The target was a carrier domain-containing protein from a Bacteroidota bacterium.

Target sequence: MKAVDPVEFINHIRELLELEDSVEINLDSKHSDIEEWDSLVVLSFMAMVKEEYGVEIGGEDVRKATTLRHFYELISHKPLVNIEKK

Starting antibody Fv, numbered sequentially along each chain: VH: EVQLVESGGDLVKPGGSLKLSCAASGFDFDDYQMSWVRQTPDKRLEWVATIIAFEDKTYYPDTVKGRFTISRDNAKNTLYLQMSSLKSEDTAMYYCTRFGIPYSETEKGMDYWGQGTSVTVSS VL: NIMMTQSPSSLAVSAGEKVTMNCKSSQSLLFSSSKKNALAWYQQKPGQSPKLLIYWASTRASGVPDRFTGSGSGTDFTLTISSVQTEDLAVYYCHQSYDPTITTFGGGTKLEIK

This is the structural model for those sequences.
């Protein structure tokens, strides 16, 4: 398991969604309340998580999670896939 | 107002079992990570169990793994610690804590603690 | 596991004096992007439960007097009481929550008032 910087995680999501600086999101935000969060974004989110954190999440994981905190907790506690290469 | 009230502490013999309860109120219980922390007679604090909000996953240090089980009943706003195969080393004051998450502006460390319930394991 | 080491184990001072106590972790507690250390301090007065004093290494919890200051980063942390009051008689514990699965406490520093 690897500690995940929550600000880094939120910033990756902001980048993924191309959010304007005025839009506030945090770990307590529900993804269903985020207008930019749609089915295409979900695919990009799963790819980002694997690339940035080395964790695979699937559609079932996304369907179960209500808040961004749920994703944060999932990523923080899932085993890494593809151990970092040198 | 956040309140945590532990109960169920007792005197038990080695090898025995005991179930502790923690009644929670004043917050959305099922959204929070909850922990048990014990204080041994030498005043050291030792974390003994955590249950996280997502999927009710649980974590334990090796000292209690396999003997203690943390669980929660969200309908009753109650946290539990089932203890078995008790040893004299398990003698302590057991605290229920709300684990504020130190990773965000809205989260803090263990920001609320109960008053504790005393467990004594002795022949 | 992240080991937490506190020093000194105890100390005694007169009211009004400045007190400094230390906490060391076996690995860095710093989240680089957040600029925050997952380090908290707790105060436990005689006969009471622990109470959160400082979180994120340097942020005072609600209601904590200004005389309590947390500082440090990475592996070395300090709790300072600028002018000790008699009600500050307590044991002080540091605590890491950097590891998402295993959280640990320091052994404590007992503060006595002469």
């Amino acid at each position: 398991m690897k500690a995940v910087d929550p600000v880094e995680f939120i910033n990756h999501i902001r980048e993924l969604l191309e959010l304007e600086d005025s839009v506030e999101i945090n770990l307590d935000s529900k993804h269903s309340d985020i207008e930019e969060w749609d089915s295409l974004v979900v695919l990009s989110f799963m790819a980002m998580v694997k690339e940035e954190y080395g964790v695979e999440i699937g559609g079932e994981d996304v369907r179960k999670a209500t808040t961004l905190r749920h994703f944060y907790e999932l990523i923080s506690h899932k085993p890494l896939v593809n151990i970092e290469k040198k | 107002e956040v309140q945590l009230v532990e109960s169920g502490g007792d005197l038990v013999k080695p090898g025995g079992s005991l179930k502790l309860s923690c009644a929670a109120s004043g917050f959305d219980f099922d959204d929070y990570q909850m922990s048990w922390v014990r204080q041994t007679p030498d005043k050291r604090l030792e974390w003994v169990a955590t249950i996280i909000a997502f999927e009710d996953k649980t974590y334990y240090p090796d000292t209690v793994k396999g003997r203690f089980t943390i669980s929660r009943d969200n309908a009753k706003n109650t946290l539990y610690l089932q203890m078995s195969s008790l040893k004299s080393e398990d003698t302590a004051m057991y605290y229920c804590t709300r684990f504020g998450i130190p990773y965000s502006e809205t989260e803090k460390g263990m920001d609320y603690w109960g008053q504790g319930t005393s467990v004594t394991v002795s022949s | 596991n992240i080991m937490m080491t506190q020093s000194p184990s105890s100390l005694a001072v007169s009211a009004g004096e400045k007190v400094t106590m230390n906490c060391k972790s076996s690995q860095s507690l710093l989240f680089s992007s957040s600029k925050k250390n997952a380090l908290a301090w707790y105060q436990q007065k005689p006969g009471q439960s622990p109470k959160l004093l400082i979180y994120w290494a340097s942020t005072r919890a609600s209601g904590v007097p200004d005389r309590f200051t947390g500082s440090g980063s990475g592996t070395d942390f300090t709790l300072t009481i600028s002018s000790v009051q008699t009600e500050d008689l307590a044991v002080y514990y540091c605590h890491q929550s950097y590891d998402p699965t295993i959280t640990t406490f320091g052994g404590g520093t007992k503060l006595e008032i002469k």

All structures and effects on binding came from computational prediction, and none was measured.

## Design 1: light-chain F31L

As a result of light-chain F31L, predicted affinity fell sharply relative to the starting design. In CDR-L1, F31 had rested against target A3, V4, D5 and P6, whereas the variant could not be placed reliably on the target. Leucine is also hydrophobic, but may have lacked the broad, flat face needed to cover this stretch. The starting design remained the running best.

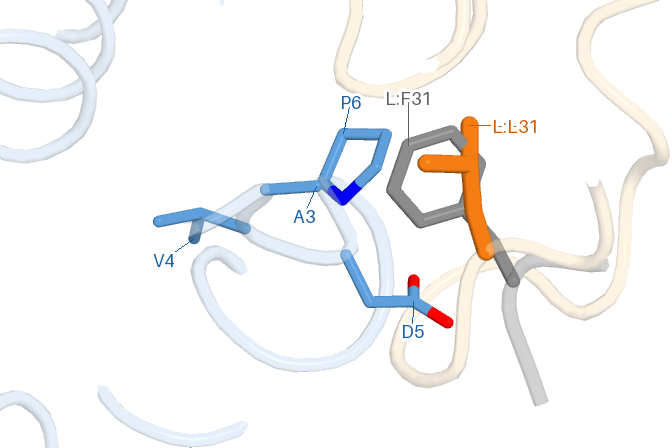
Light-chain F31L is overlaid on the earlier complex beside target A3 to P6, with the old side chain gray, the new one orange and target residues blue. In every panel, a dashed line is a polar contact in that particular model; a bond that most other predictions lack is treated as absent in the text.

## Design 2: heavy-chain M110E

When heavy-chain M110E was made, predicted recognition of the target improved. Neither methionine nor glutamate at this CDR-H3 position touched the target consistently, but the binder settled somewhat differently. Heavy-chain D28 gained a salt bridge to target K30, heavy-chain D31 hydrogen-bonded to target T66, and heavy-chain E55 moved away from the like-charged target D61, although some contacts elsewhere were lost. The benefit was presumably indirect, perhaps through the shape of the loop. M110E was carried forward.

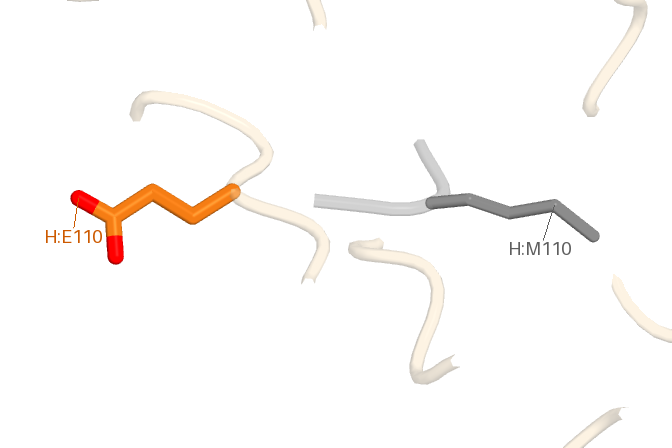
Heavy-chain M110E is shown with the old binder overlaid on the new complex and no target residue near enough to draw.

## Design 3: heavy-chain Y32H, light-chain F31L

The model indicated that heavy-chain Y32H with light-chain F31L weakened the interface. In CDR-H1, Y32 had hydrogen-bonded to target D28 and lain against target R69; the shorter histidine only grazed target E73. Light-chain L31 retained target D5 alone, and the binder moved, losing the recently gained contacts with target K30 and T66. Both smaller side chains covered less of the target, so either could have contributed. Neither was kept.

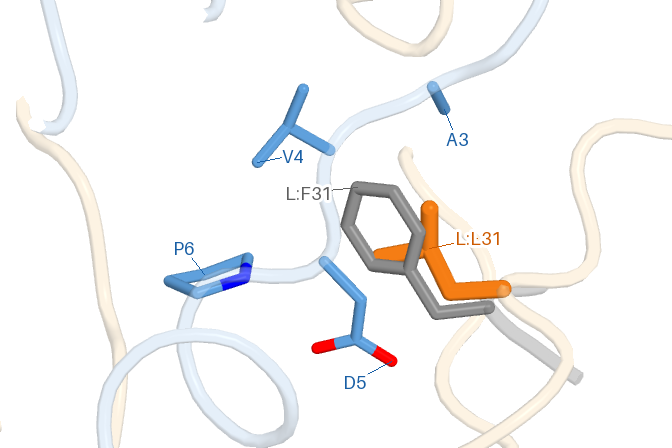
Light-chain F31L is shown beside target A3, V4, D5 and P6.

## Design 4: light-chain F31K and W56V

With light-chain F31K and W56V in place, the binder was predicted to fall far short of the running best. W56, in CDR-L2, had covered target P6 and V7, next to the stretch held by light-chain F31. No dependable binding arrangement emerged for the variant. Aromatic rings pack well against proline, and removing both probably left this patch poorly covered. The pair was discarded.

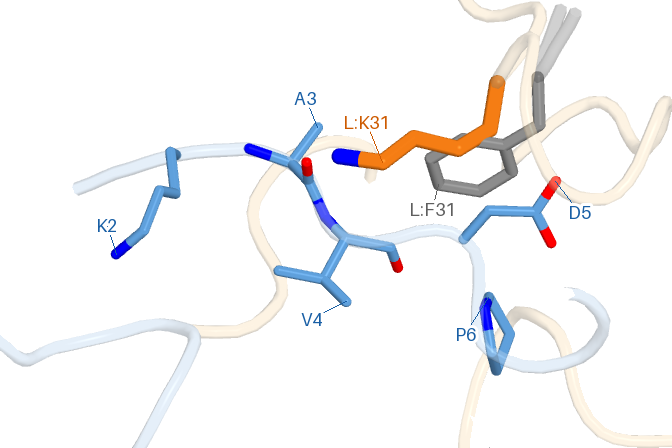
Light-chain F31K is overlaid on the earlier complex beside target K2 to P6.

## Design 5: heavy-chain F54P

Once heavy-chain F54P was present, the binder's predicted hold on the target loosened greatly. F54, in CDR-H2, had contacted target H70 and L74, but the variant had no well-defined position on the target. Proline has little reach and restricts the backbone, so it may have both removed hydrophobic contact and distorted the loop. F54 was retained.

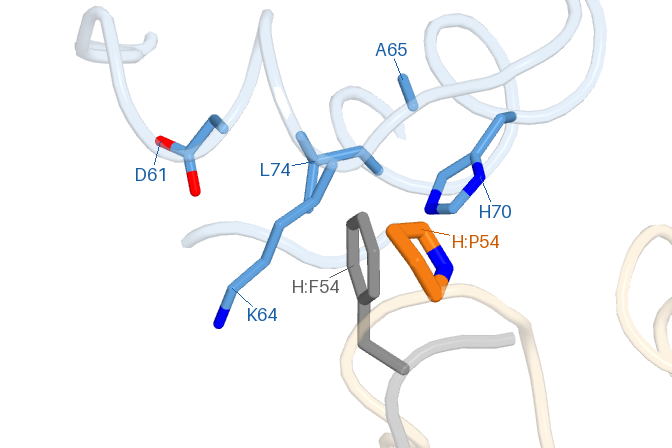
Heavy-chain F54P is overlaid on the earlier complex near target K64, H70 and L74.

## Design 6: heavy-chain Y32D, light-chain F31L

The binder bearing heavy-chain Y32D and light-chain F31L underperformed the running best in the prediction. It adopted a different orientation, in which heavy-chain D32 lost tyrosine's contacts with target D28 and R69 and merely brushed target N82. Light-chain L31 again reached only target D5. Aspartate would be a poor partner for the acidic target D28, although the two substitutions could not be separated here. Both were dropped.

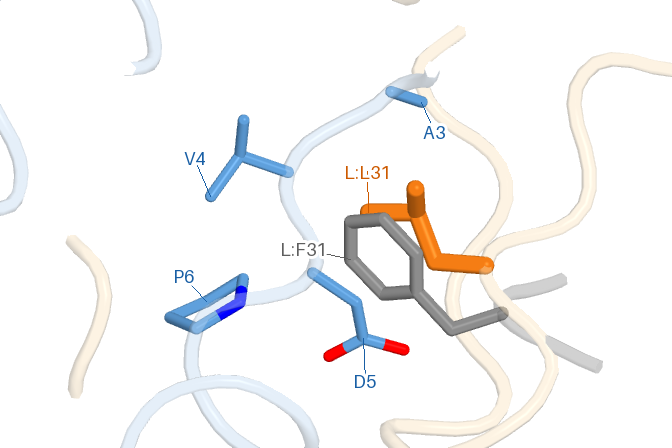
Light-chain F31L is shown with target residues A3 to P6.

## Design 7: light-chain F31W and S34N

As a result of light-chain F31W and S34N, computed affinity decreased steeply. S34, in CDR-L1, had hydrogen-bonded to target D5 through both backbone and side chain while touching target V7. The variant could not be docked with confidence. Two larger side chains may have crowded the closely fitted loop, but this did not establish whether tryptophan alone would be tolerated. The running best was unchanged.

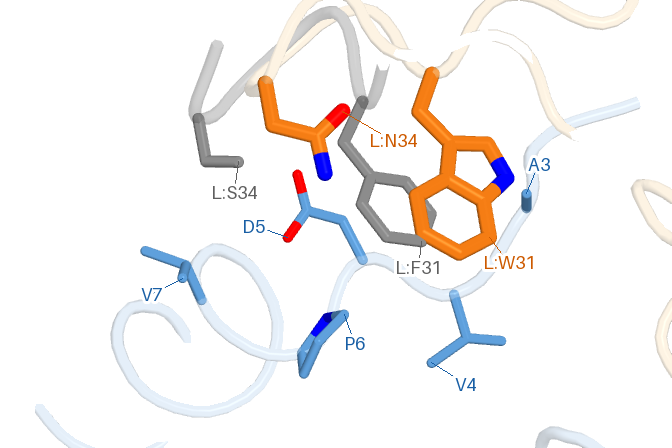
Light-chain F31W and S34N are shown beside target A3 to V7.

## Design 8: heavy-chain Y59L, light-chain F31A

When heavy-chain Y59L and light-chain F31A were made, predicted recognition deteriorated severely. Y59, in CDR-H2, had lain against target H77 and hydrogen-bonded to it. The model found no convincing complex for the variant. Leucine offers neither ring nor hydroxyl, and alanine is probably too small to span target A3 to P6, so separate parts of the interface may have suffered together. Neither substitution was retained.

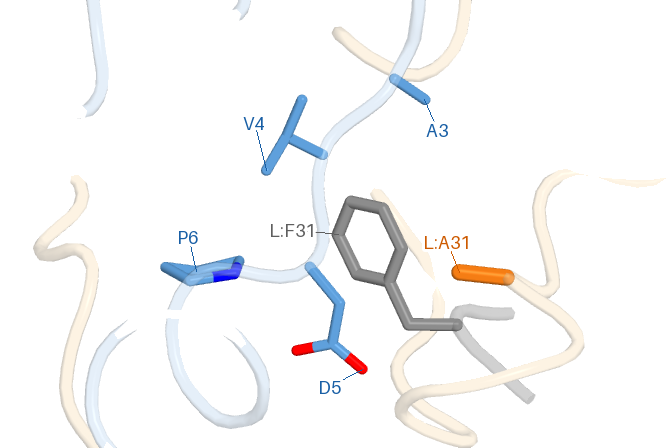
Light-chain F31A is overlaid on the earlier complex beside target A3 to P6.

## Design 9: heavy-chain I52S and F54Y

According to the model, heavy-chain I52S with F54Y weakened the interface. I52, in CDR-H2, had pressed against target H77, whereas serine only skimmed target E73 and H77. Heavy-chain Y54 hydrogen-bonded to target D61 and, through its backbone, to E73; it touched target K64 and L74 but no longer H70. Heavy-chain Q33 also lost its contacts with target E73 and H77. The new polar interactions apparently did not repay the lost packing, and the pair was set aside.

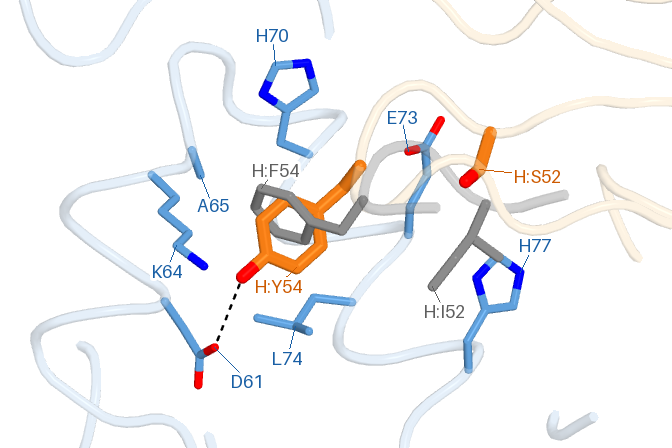
Heavy-chain I52S and F54Y are shown near target D61, K64, E73, L74 and H77.

## Design 10: heavy-chain F54L and Y59H

With heavy-chain F54L and Y59H in place, the binder appeared to match the running best in predicted binding. L54 kept target L74 and exchanged target H70 for K64 and A65. Heavy-chain H59 preserved both the packing and the hydrogen bond with target H77. The contacts with target K30 and T66 were lost, but each replacement seemed to supply enough of the original chemistry. The design with M110E alone remained the running best.

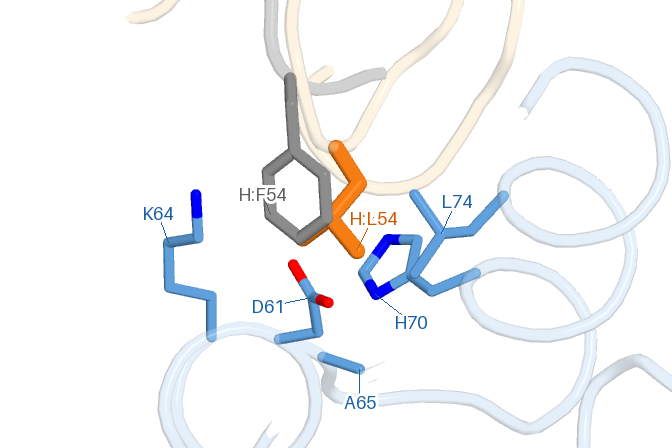
Heavy-chain F54L is shown near target K64, A65, H70 and L74.

## Design 11: heavy-chain F54Q

With heavy-chain F54Q present, the modelled hold on the target loosened. Glutamine hydrogen-bonded to the backbone of target D61 and touched target K64, but gave up target H70 and L74. The contacts with target K30 and T66 also disappeared, as they had without evident cost in design 10. This suggested that hydrophobic contact with target L74 mattered more than an added hydrogen bond. F54Q was not kept.

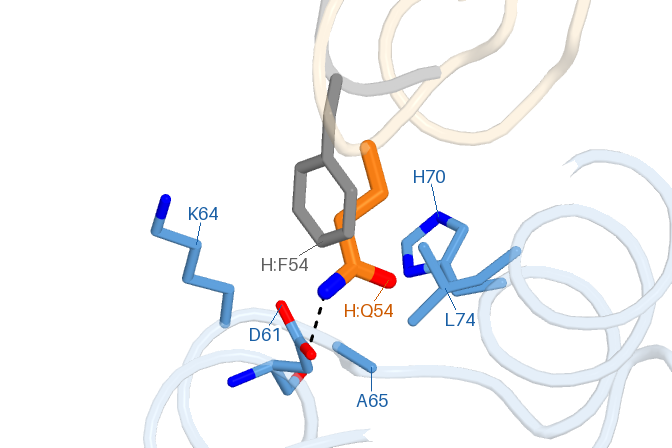
Heavy-chain F54Q is shown near target D61, K64, H70 and L74.

## Design 12: heavy-chain F54L and T106Y

The binder bearing heavy-chain F54L and T106Y was predicted to outperform the running best. L54 kept target H70 and L74 while adding K64 and A65, and the backbone of heavy-chain D31 hydrogen-bonded to target H70. The contacts with target K30 and T66 were lost. In CDR-H3, neither T106 nor Y106 made a persistent target contact. Leucine's wider coverage may have helped, but F54L had brought no gain alongside Y59H, so neither substitution could be credited alone. Both were carried forward.

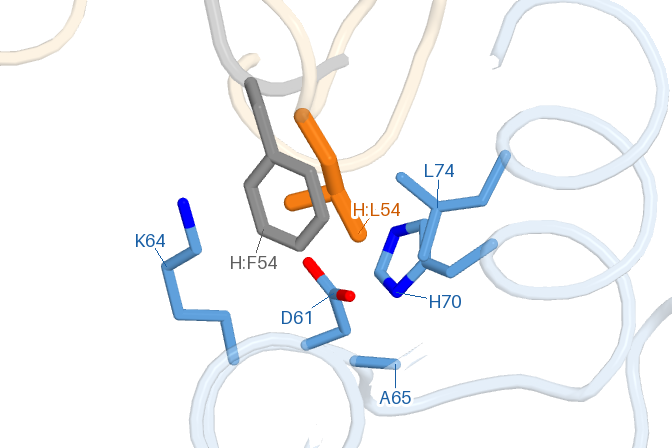
Heavy-chain F54L is shown beside target K64, A65, H70 and L74.

## Design 13: light-chain S34N

As a result of light-chain S34N, predicted affinity dropped sharply. Asparagine still hydrogen-bonded to target D5, but lost serine's backbone bond to that residue and its contact with target V7. Light-chain F31 lost target P6, and heavy-chain K57 and Y59 lost their hydrogen bonds to target H77. The site seemed to require serine's small size as well as its polarity, and this substitution might have sufficed to explain design 7. S34 was retained.

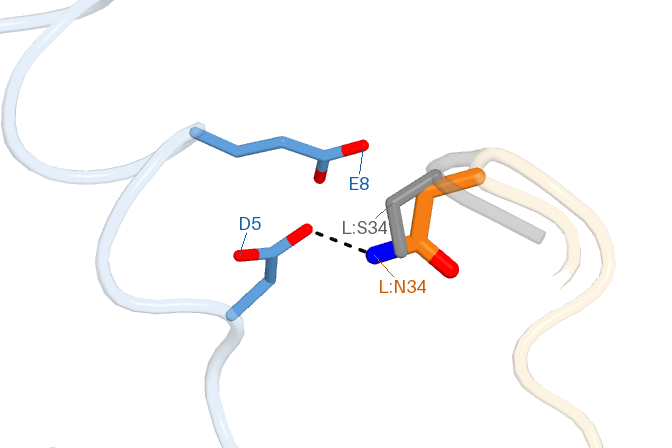
Light-chain S34N is shown near target D5 and E8, with the old binder overlaid on the new complex.

## Design 14: heavy-chain Y106S

When heavy-chain Y106S was made, computed recognition deteriorated. Tyrosine had shown no consistent target contact, and serine only grazed target E24, so direct contacts did not explain the result. Elsewhere, heavy-chain I101 lost target R69, and heavy-chain K57 and Y59 again lost their hydrogen bonds to target H77. The large ring may have supported the conformation of CDR-H3. Y106 stayed in the running best.

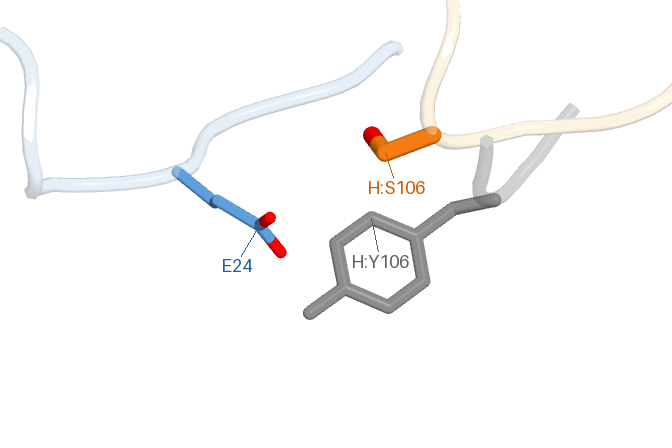
Heavy-chain Y106S is shown near target E24, with the old binder overlaid on the new complex.

## Design 15: heavy-chain Y32D

The model indicated that heavy-chain Y32D alone weakened the interface. Tyrosine had lain against target R69, whereas aspartate formed no lasting contact despite its complementary charge. Heavy-chain I101 also lost target R69, and heavy-chain R98 came close to that like-charged residue. As with histidine earlier, the replacement probably lacked tyrosine's reach and packing surface. Y32 was retained.

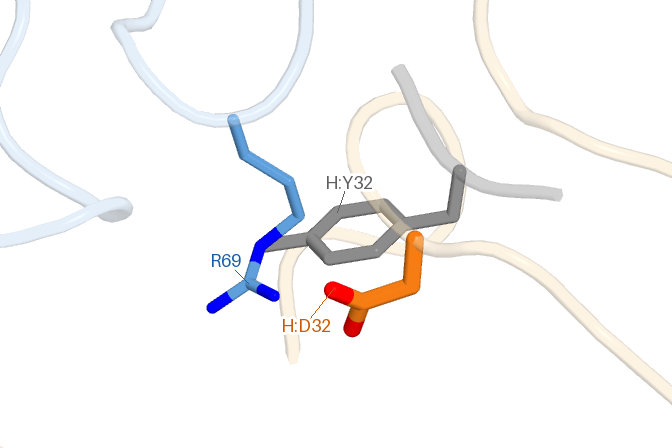
Heavy-chain Y32D is shown beside target R69.

## Design 16: heavy-chain Y59F and Y103V

With heavy-chain Y59F and Y103V in place, the binder was predicted to outbind the running best. F59 kept its ring against target H77 without the hydrogen bond, suggesting that the hydroxyl was dispensable. In CDR-H3, V103 retained tyrosine's contacts with target V7, I10 and L27 and added P6 and N26. Heavy-chain I101 traded target R69 for P6, heavy-chain E107 reached target N26, and light-chain K36 reached target V7. The compact valine may have let the loop sit closer to this largely hydrophobic patch, although neither substitution was tested alone. Both were kept.

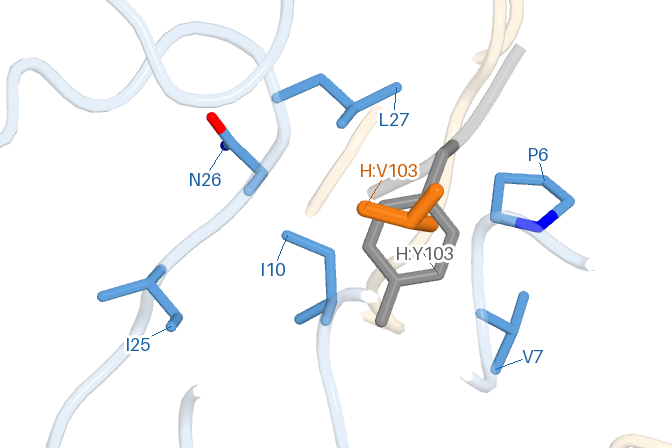
Heavy-chain Y103V is shown among target P6, V7, I10, N26 and L27.

## Overall best design and target preferences

Design 16 was the overall best, carrying heavy-chain F54L, Y59F, Y103V, T106Y and M110E with an unchanged light chain. Its predicted binding was far better than that of the starting design, although confidence in the modelled interface was only moderate.

Final sequence: VH: EVQLVESGGDLVKPGGSLKLSCAASGFDFDDYQMSWVRQTPDKRLEWVATIIALEDKTFYPDTVKGRFTISRDNAKNTLYLQMSSLKSEDTAMYYCTRFGIPVSEYEKGEDYWGQGTSVTVSS VL: NIMMTQSPSSLAVSAGEKVTMNCKSSQSLLFSSSKKNALAWYQQKPGQSPKLLIYWASTRASGVPDRFTGSGSGTDFTLTISSVQTEDLAVYYCHQSYDPTITTFGGGTKLEIK

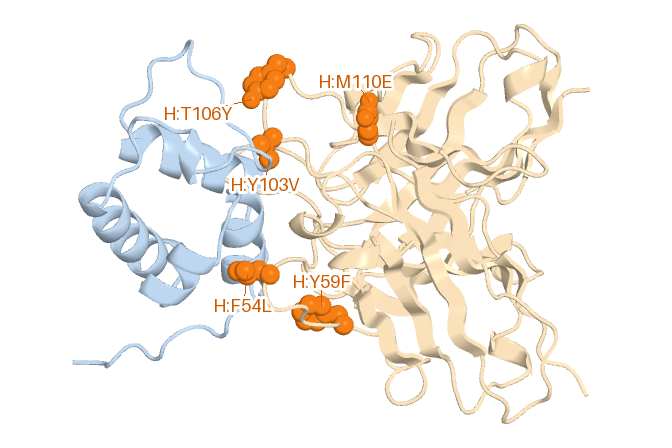
The final complex is shown with the target pale blue, the binder pale orange and the side chains that differ from the start as orange spheres.

On the light chain, the predictions favored phenylalanine at position 31 across target A3 to P6, and a small serine at 34 to hydrogen-bond with target D5. Every design that altered either fared worse. Light-chain W56 also covered target P6, but was never replaced alone.

On the heavy chain, they favored tyrosine at 32 against target D28 and R69, and a hydrophobic side chain such as leucine at 54 against target H70 and L74. In paired substitutions, the pattern supported isoleucine at 52 and a ring at 59 beside target H77, and valine at 103 against target P6, V7, I10 and L27. Glutamate at 110 and tyrosine at 106 appeared to help mainly indirectly, although Y106 touched target E24 in the final model.

The predictions argued against proline or glutamine at heavy-chain 54, shorter polar residues at heavy-chain 32, serine at heavy-chain 106 and asparagine at light-chain 34. Overall, they favored preserving the close fit of CDR-L1 and extending hydrophobic packing over exchanging that packing for new hydrogen bonds or charges.